User: How does a small helical protein grip a site made of exposed strand backbone, hydrophobic side chains and scattered charges? The target is an EAL domain-containing protein from Streptomyces benahoarensis, and the binder has 64 residues.

Target: MPAWRDRLRFAYRPVVNLATGTVVALEMLARPECGDVLAAARHSPGLHAELAALAVRAADRQEVLLPLHLNVYATTVAAEPGLTALCKAVHDAGRRPWEITLDIGGPFSGVPHPARGEGVALLREEGYRVCVARRPGTGRRRPRWPR

Starting binder: DDDDDDDENYEKGELSIKQIKLIQKMQSEIYKEMKSSGMSLKSKKDFNKYFKKDMKILQKIMKQ

The two are predicted to dock like this:
Amino acid sequence: MPAWRDRLRFAYRPVVNLATGTVVALEMLARPECGDVLAAARHSPGLHAELAALAVRAADRQEVLLPLHLNVYATTVAAEPGLTALCKAVHDAGRRPWEITLDIGGPFSGVPHPARGEGVALLREEGYRVCVARRPGTGRRRPRWPR
Amino acid sequence: DDDDDDDENYEKGELSIKQIKLIQKMQSEIYKEMKSSGMSLKSKKDFNKYFKKDMKILQKIMKQ
């Protein structure tokens, strides 16, 4: 009985438009009581997709209206069944897909490029914004995943 | 503010729900004013000229 769903909290970081200084989106970070859920999600695409869906539902309950950035693993995008829960949560919250940006990060090793590409294409076809992490050192600092 | 929390253990750069709701309200009012006045966001300079006070408040909210 995974009680962790009831104990899962989310933190919000602003995404700021540098030209105006306004907040254009919020990055959501999972804060479970026990770190085991995040470690398990790294190797379980279905669990990680469920975490993303829970994030959307939490924002809805808290009346967070700004667009959302969700961090997802490439393995999650390659596993099509997990995306259904996310899409349902977005719809149930009354949000449009373009309000959601999925920031796809590593690990990329062991994920077939064609399967990742198919998942990305499906998400974009439904209207989601999808960003794939770039090579380290392409003008950005090494990403620090949630601390 | 960089290492202390009351009963809310926020990381630096994170926003509380109260801060988010305030930001949402403030930005809604800014956008309404821009639209009603016909203002265009062609540059940060023009935006900052008209909303300098509002942006200072927004920055303070995000620092809390």

Reply: It has to cover nonpolar surface while supplying partners for the polar groups it buries. Here the binder's first helix lies against target Y12, V23, L26 and residues 62 to 66, its second helix covers the loop from A19 to T22, and a binder loop runs along A11 to P14. All structures and binding effects discussed here are computed predictions, not experimental measurements.

User: What does I17N/Q27Y do? In the first helix, I17 packs against target Y12 and Q62, while Q27 rests on T22 and V23 and hydrogen-bonds to the V23 backbone.

Reply: Computed binding goes down sharply, and the model finds no reliable placement for the binder. Asparagine makes a hydrophobic contact polar and tyrosine adds bulk, so either substitution could be responsible.

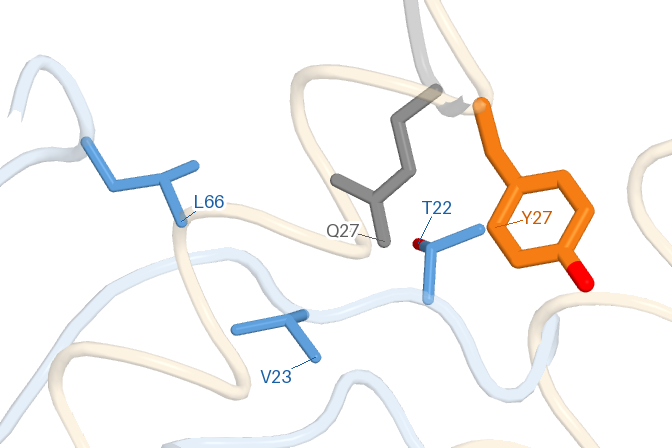
Q27Y near target T22, V23 and L66, with the variant laid onto the earlier pose, the old side chain gray, the new one orange and target residues blue. Each close-up shows one of several predicted models, with close polar atoms joined by dashes; the discussion ignores those that don't recur across predictions.

User: And K21P? That lysine, also in the first helix, forms a salt bridge with target E63.

Reply: This variant is far less likely to bind, by the model, and its position is uncertain. Proline cannot form the salt bridge and lacks the amide hydrogen a helix needs, so it may also distort the neighboring contacts.

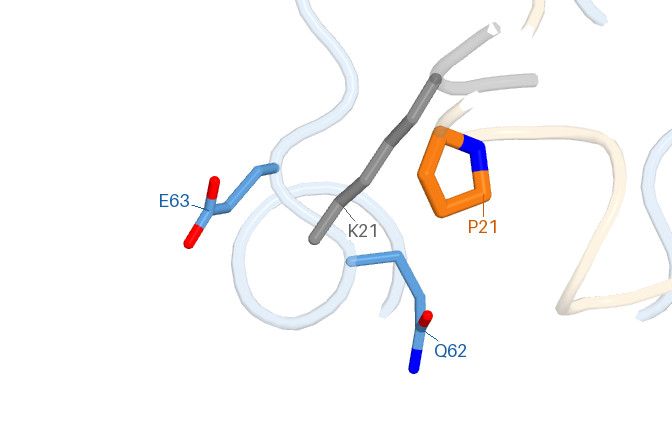
K21P beside target Q62 and E63.

User: What about I17A, at the isoleucine touching target Y12 and Q62?

Reply: It is expected to reduce affinity greatly, with no dependable docking. Alanine suits a helix, so the likelier cause is that a methyl group covers too little of the target.

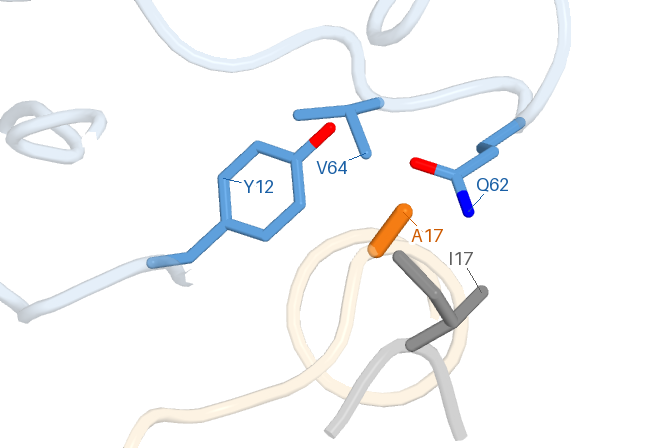
I17A near target Y12, Q62 and V64, with the variant laid onto the earlier pose.

User: How does E8V/I20V fare? E8, in the binder's strand, has no consistent target contact. I20, in the first helix, sits against target Y12, L26 and V64.

Reply: Computed binding goes up, and this variant becomes the baseline. V20 keeps the same partners, and V8 packs against target V15 and V16. The binder shifts: I17 leaves Y12, D7 pairs its backbone with target L18, and N9 pairs with V16 while touching L18. Valine favors strands and suits this nonpolar surface, which may encourage the pairing, though neither substitution can take the credit alone.

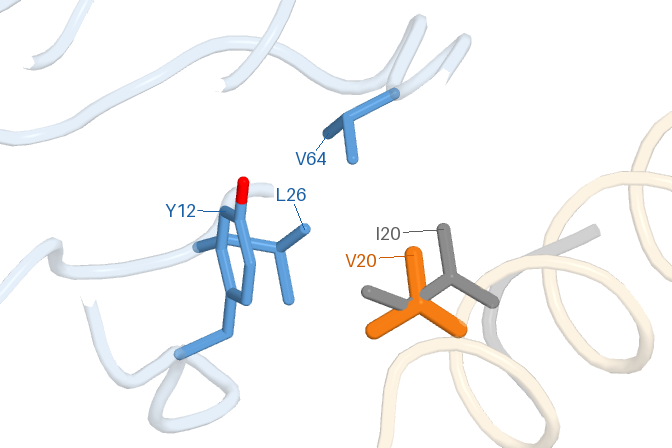
I20V among target Y12, L26 and V64.

User: What happens with F47L? This phenylalanine in the second helix lies on target T20 and T22.

Reply: Computed binding drops steeply, leaving no trustworthy bound structure. Leucine is hydrophobic too, but may not replace a broad, flat ring over the threonines or within the binder's own fold.

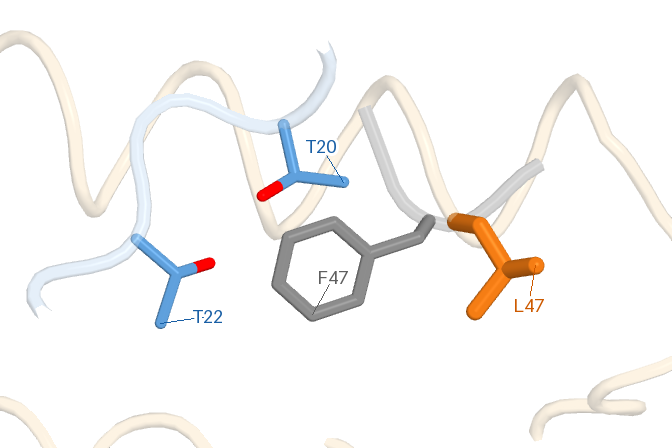
F47L next to target T20 and T22.

User: Consider Y10F/G13L. Strand residue Y10 only grazes target P14, V15 and R141, and loop residue G13 brushes Y12, R13 and P14.

Reply: The pair is expected to reduce affinity. F10 reaches target V16 and L13 packs on P14, but the binder moves, losing the D7 pairing with L18 and V8's contacts with V15 and V16. Replacing a flexible glycine may strain the loop, although the two substitutions cannot be separated.

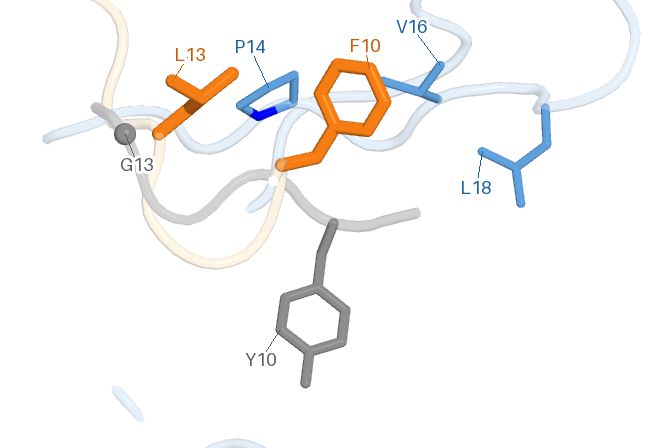
Y10F/G13L near target P14, V16 and L18, with the old binder laid onto the new pose.

User: And Y10R alone, at that lightly contacting tyrosine?

Reply: Computed binding is about unchanged, so the baseline stays. R10 finds no lasting partner, and a shift removes the same D7 and V8 contacts. Meanwhile, binder K21 hydrogen-bonds to the backbone of target Q62, and binder K44 pairs its backbone with A19, which may compensate.

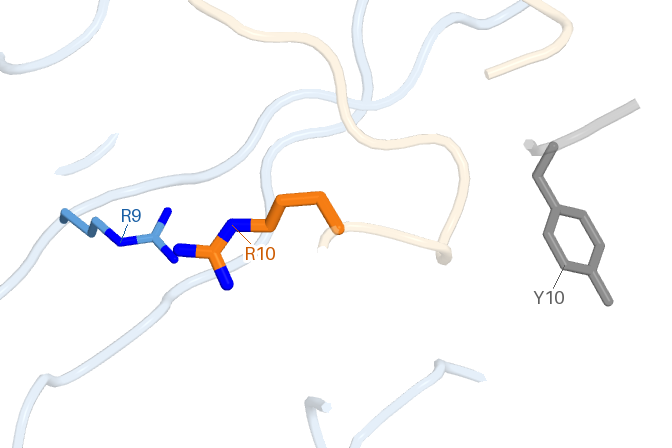
Y10R with target R9, the old binder laid onto the new pose.

User: What does Q27Y do by itself? The glutamine contacts target T22 and V23, including the V23 backbone.

Reply: By the model, the binder becomes much less likely to bind. Y27 keeps the backbone hydrogen bond and the T22 contact, but trades packing on V23 for L66. The binder shifts, with D54 gaining hydrogen bonds to target T20 and T22, while D7 and N9 lose their hold on L18 and V16. The ring may fit only at the expense of strand pairing elsewhere.

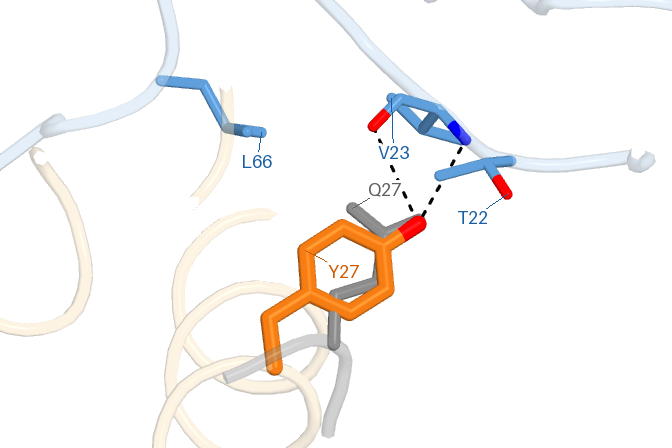
Q27Y beside target T22, V23 and L66.

User: How about Q27H/F47L, changing both the glutamine on target T22 and V23 and the ring on T20 and T22?

Reply: Computed binding goes far down, and no convincing complex emerges. F47L had a similar effect alone, so this says little about histidine.

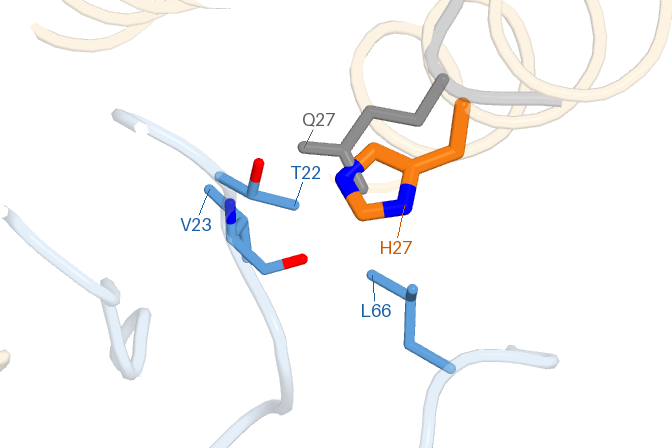
Q27H near target T22, V23 and L66.

User: What of L15F/Y31W? Loop residue L15 pairs its backbone with target Y12 and packs against P14. Y31, in the first helix, just skims T22.

Reply: A large loss of affinity is expected, and the binder's placement is unresolved. Both side chains grow, so crowding at the target surface or between the binder's helices is plausible.

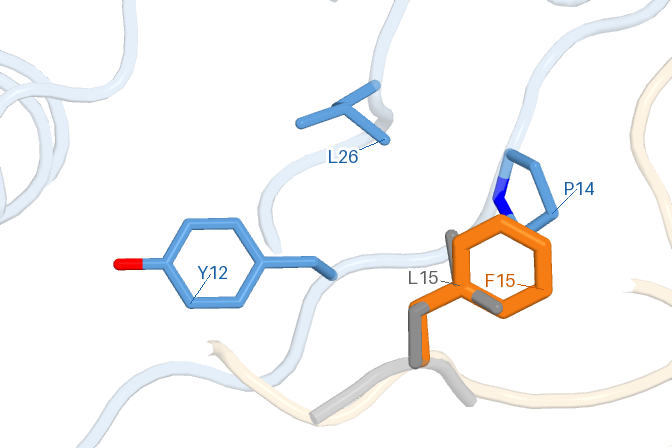
L15F among target Y12, P14 and L26.

User: And D5E/L15K? D5, in the acidic N-terminal loop, makes marginal contact with target R144, and L15 again sits at Y12 and P14.

Reply: This variant is much less likely to bind, by the model, which cannot place it reliably. D5E preserves the charge, whereas lysine brings a charge to a nonpolar contact. That makes L15K the likelier cause, without proving it.

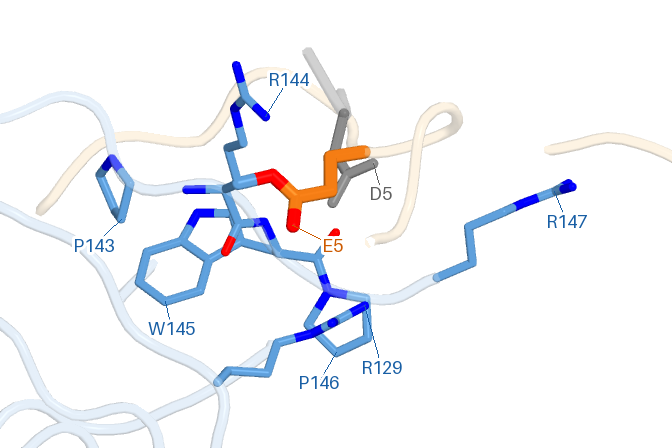
D5E near target R129 and the stretch from P143 to R147.

User: What about Y10P/Q24F? Y10 lightly touches target P14, V15 and R141. Q24, in the first helix, packs along V64, L65 and L66 and hydrogen-bonds to the backbone of E63, L65 and L66.

Reply: Computed binding falls heavily, with no clear docking arrangement. Phenylalanine cannot reproduce the amide's hydrogen bonds, and proline can disrupt a strand. Either might be enough.

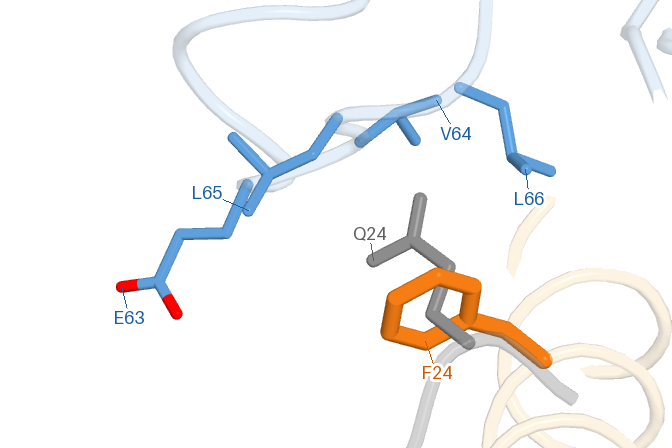
Q24F beside target E63, V64, L65 and L66.

User: How does E14P turn out? This loop glutamate lies against target A11 and R13 and forms a salt bridge with R31.

Reply: It is expected to reduce affinity severely, and the bound position becomes uncertain. Proline removes the charge and constrains the backbone just before L15, possibly disturbing that residue's pairing with target Y12.

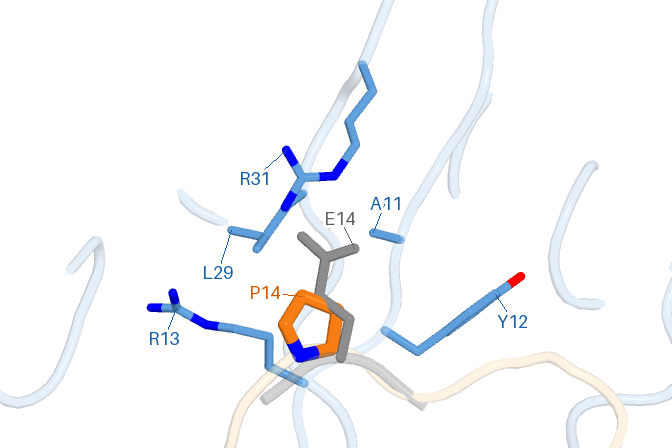
E14P near target A11, Y12, R13, L29 and R31.

User: What does M55K do? The methionine, in the second helix, rests on target G21 and T22.

Reply: Computed binding holds roughly level, and the baseline is kept. K55 packs against target T20 and G21 and hydrogen-bonds to the A19 backbone. Binder L58 picks up T22, while V8 loses V16. Lysine's long hydrocarbon stem probably stands in for methionine while its tip finds a polar partner.

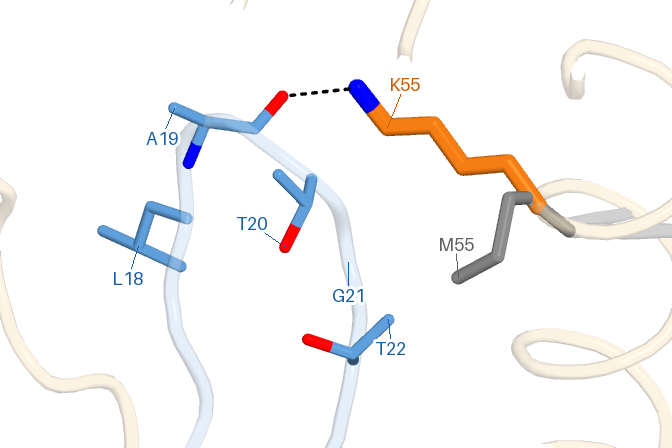
M55K along target L18, A19, T20, G21 and T22.

User: And E11L/Q27R? Loop residue E11 pairs its backbone with target P14 and packs on P14 and V16. Q27 sits on T22 and V23, bonded to the V23 backbone.

Reply: The model makes this variant far less likely to bind and gives it no credible placement. Arginine may be too long for the glutamine's space, or leucine may alter the loop. Their effects cannot be told apart.

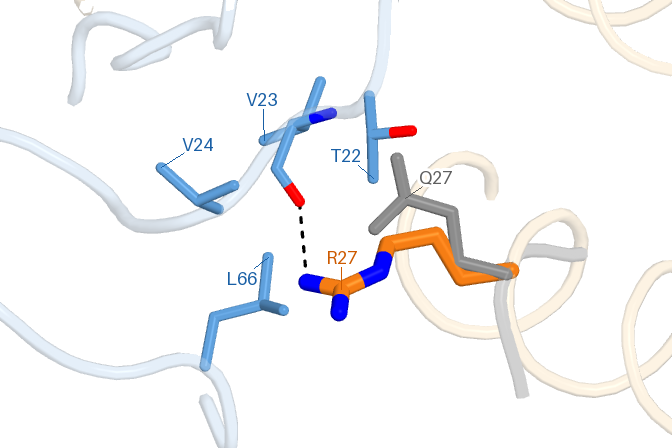
Q27R near target T22, V23, V24 and L66.

User: What happens with N9K? This strand asparagine pairs its backbone with target V16 and touches L18.

Reply: The substitution is expected to enhance affinity, and it joins the baseline. K9 keeps the same pairing and packing, so these contacts do not explain the gain. Lysine may suit a strand better than asparagine, or cover L18 more fully.

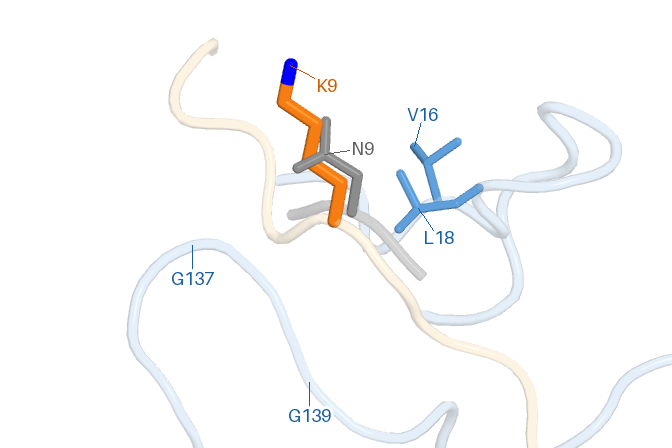
N9K near target V16, L18, G137 and G139.

User: Which design is best overall, and what does this target want from a binder?

Reply: The best is E8V/N9K/I20V, whose computed binding is far above that of the starting design, with a confidently modelled interface.

Final binder: DDDDDDDVKYEKGELSIKQVKLIQKMQSEIYKEMKSSGMSLKSKKDFNKYFKKDMKILQKIMKQ

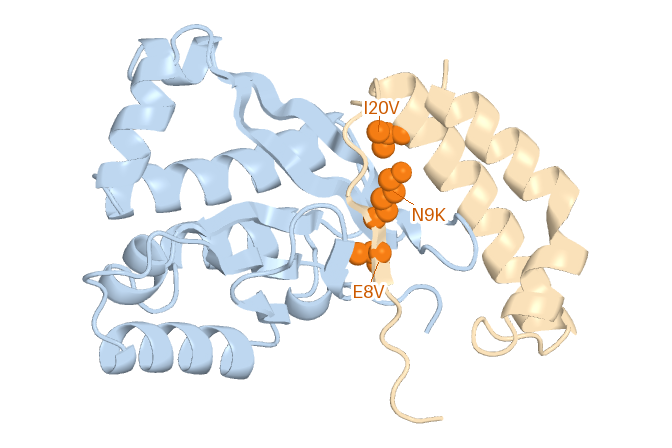
The final complex, with the target pale blue, the binder pale orange and the side chains that differ from the start shown as orange spheres.

The predictions favor a binder strand paired with the target's exposed backbone, with strand-compatible residues such as V8 and K9 along target V15 to L18. In the final model, binder Y10 also hydrogen-bonds to target H69, and binder D4 and D5 form salt bridges with target R142, R144 and R147, though the value of these contacts is untested. In the following loop, the predictions favor keeping E14 opposite target R31 and probably L15 against P14.

For the first helix, they favor a substantial aliphatic side chain at 17, valine at 20 as part of the retained pair, and K21 opposite target E63. Glutamines at 24 and 27 supply hydrogen bonds to the target backbone, although only 27 was changed alone. The second helix appears to need the ring of F47 over target T20 and T22, while position 55 accepts methionine or lysine and strand position 10 tolerates arginine.

The predictions argue against proline at binder positions 14 and 21, alanine at 17, leucine at 47 and tyrosine at 27. Less certainly, they also discourage extra bulk or charge at 15 and a ring in place of Q24.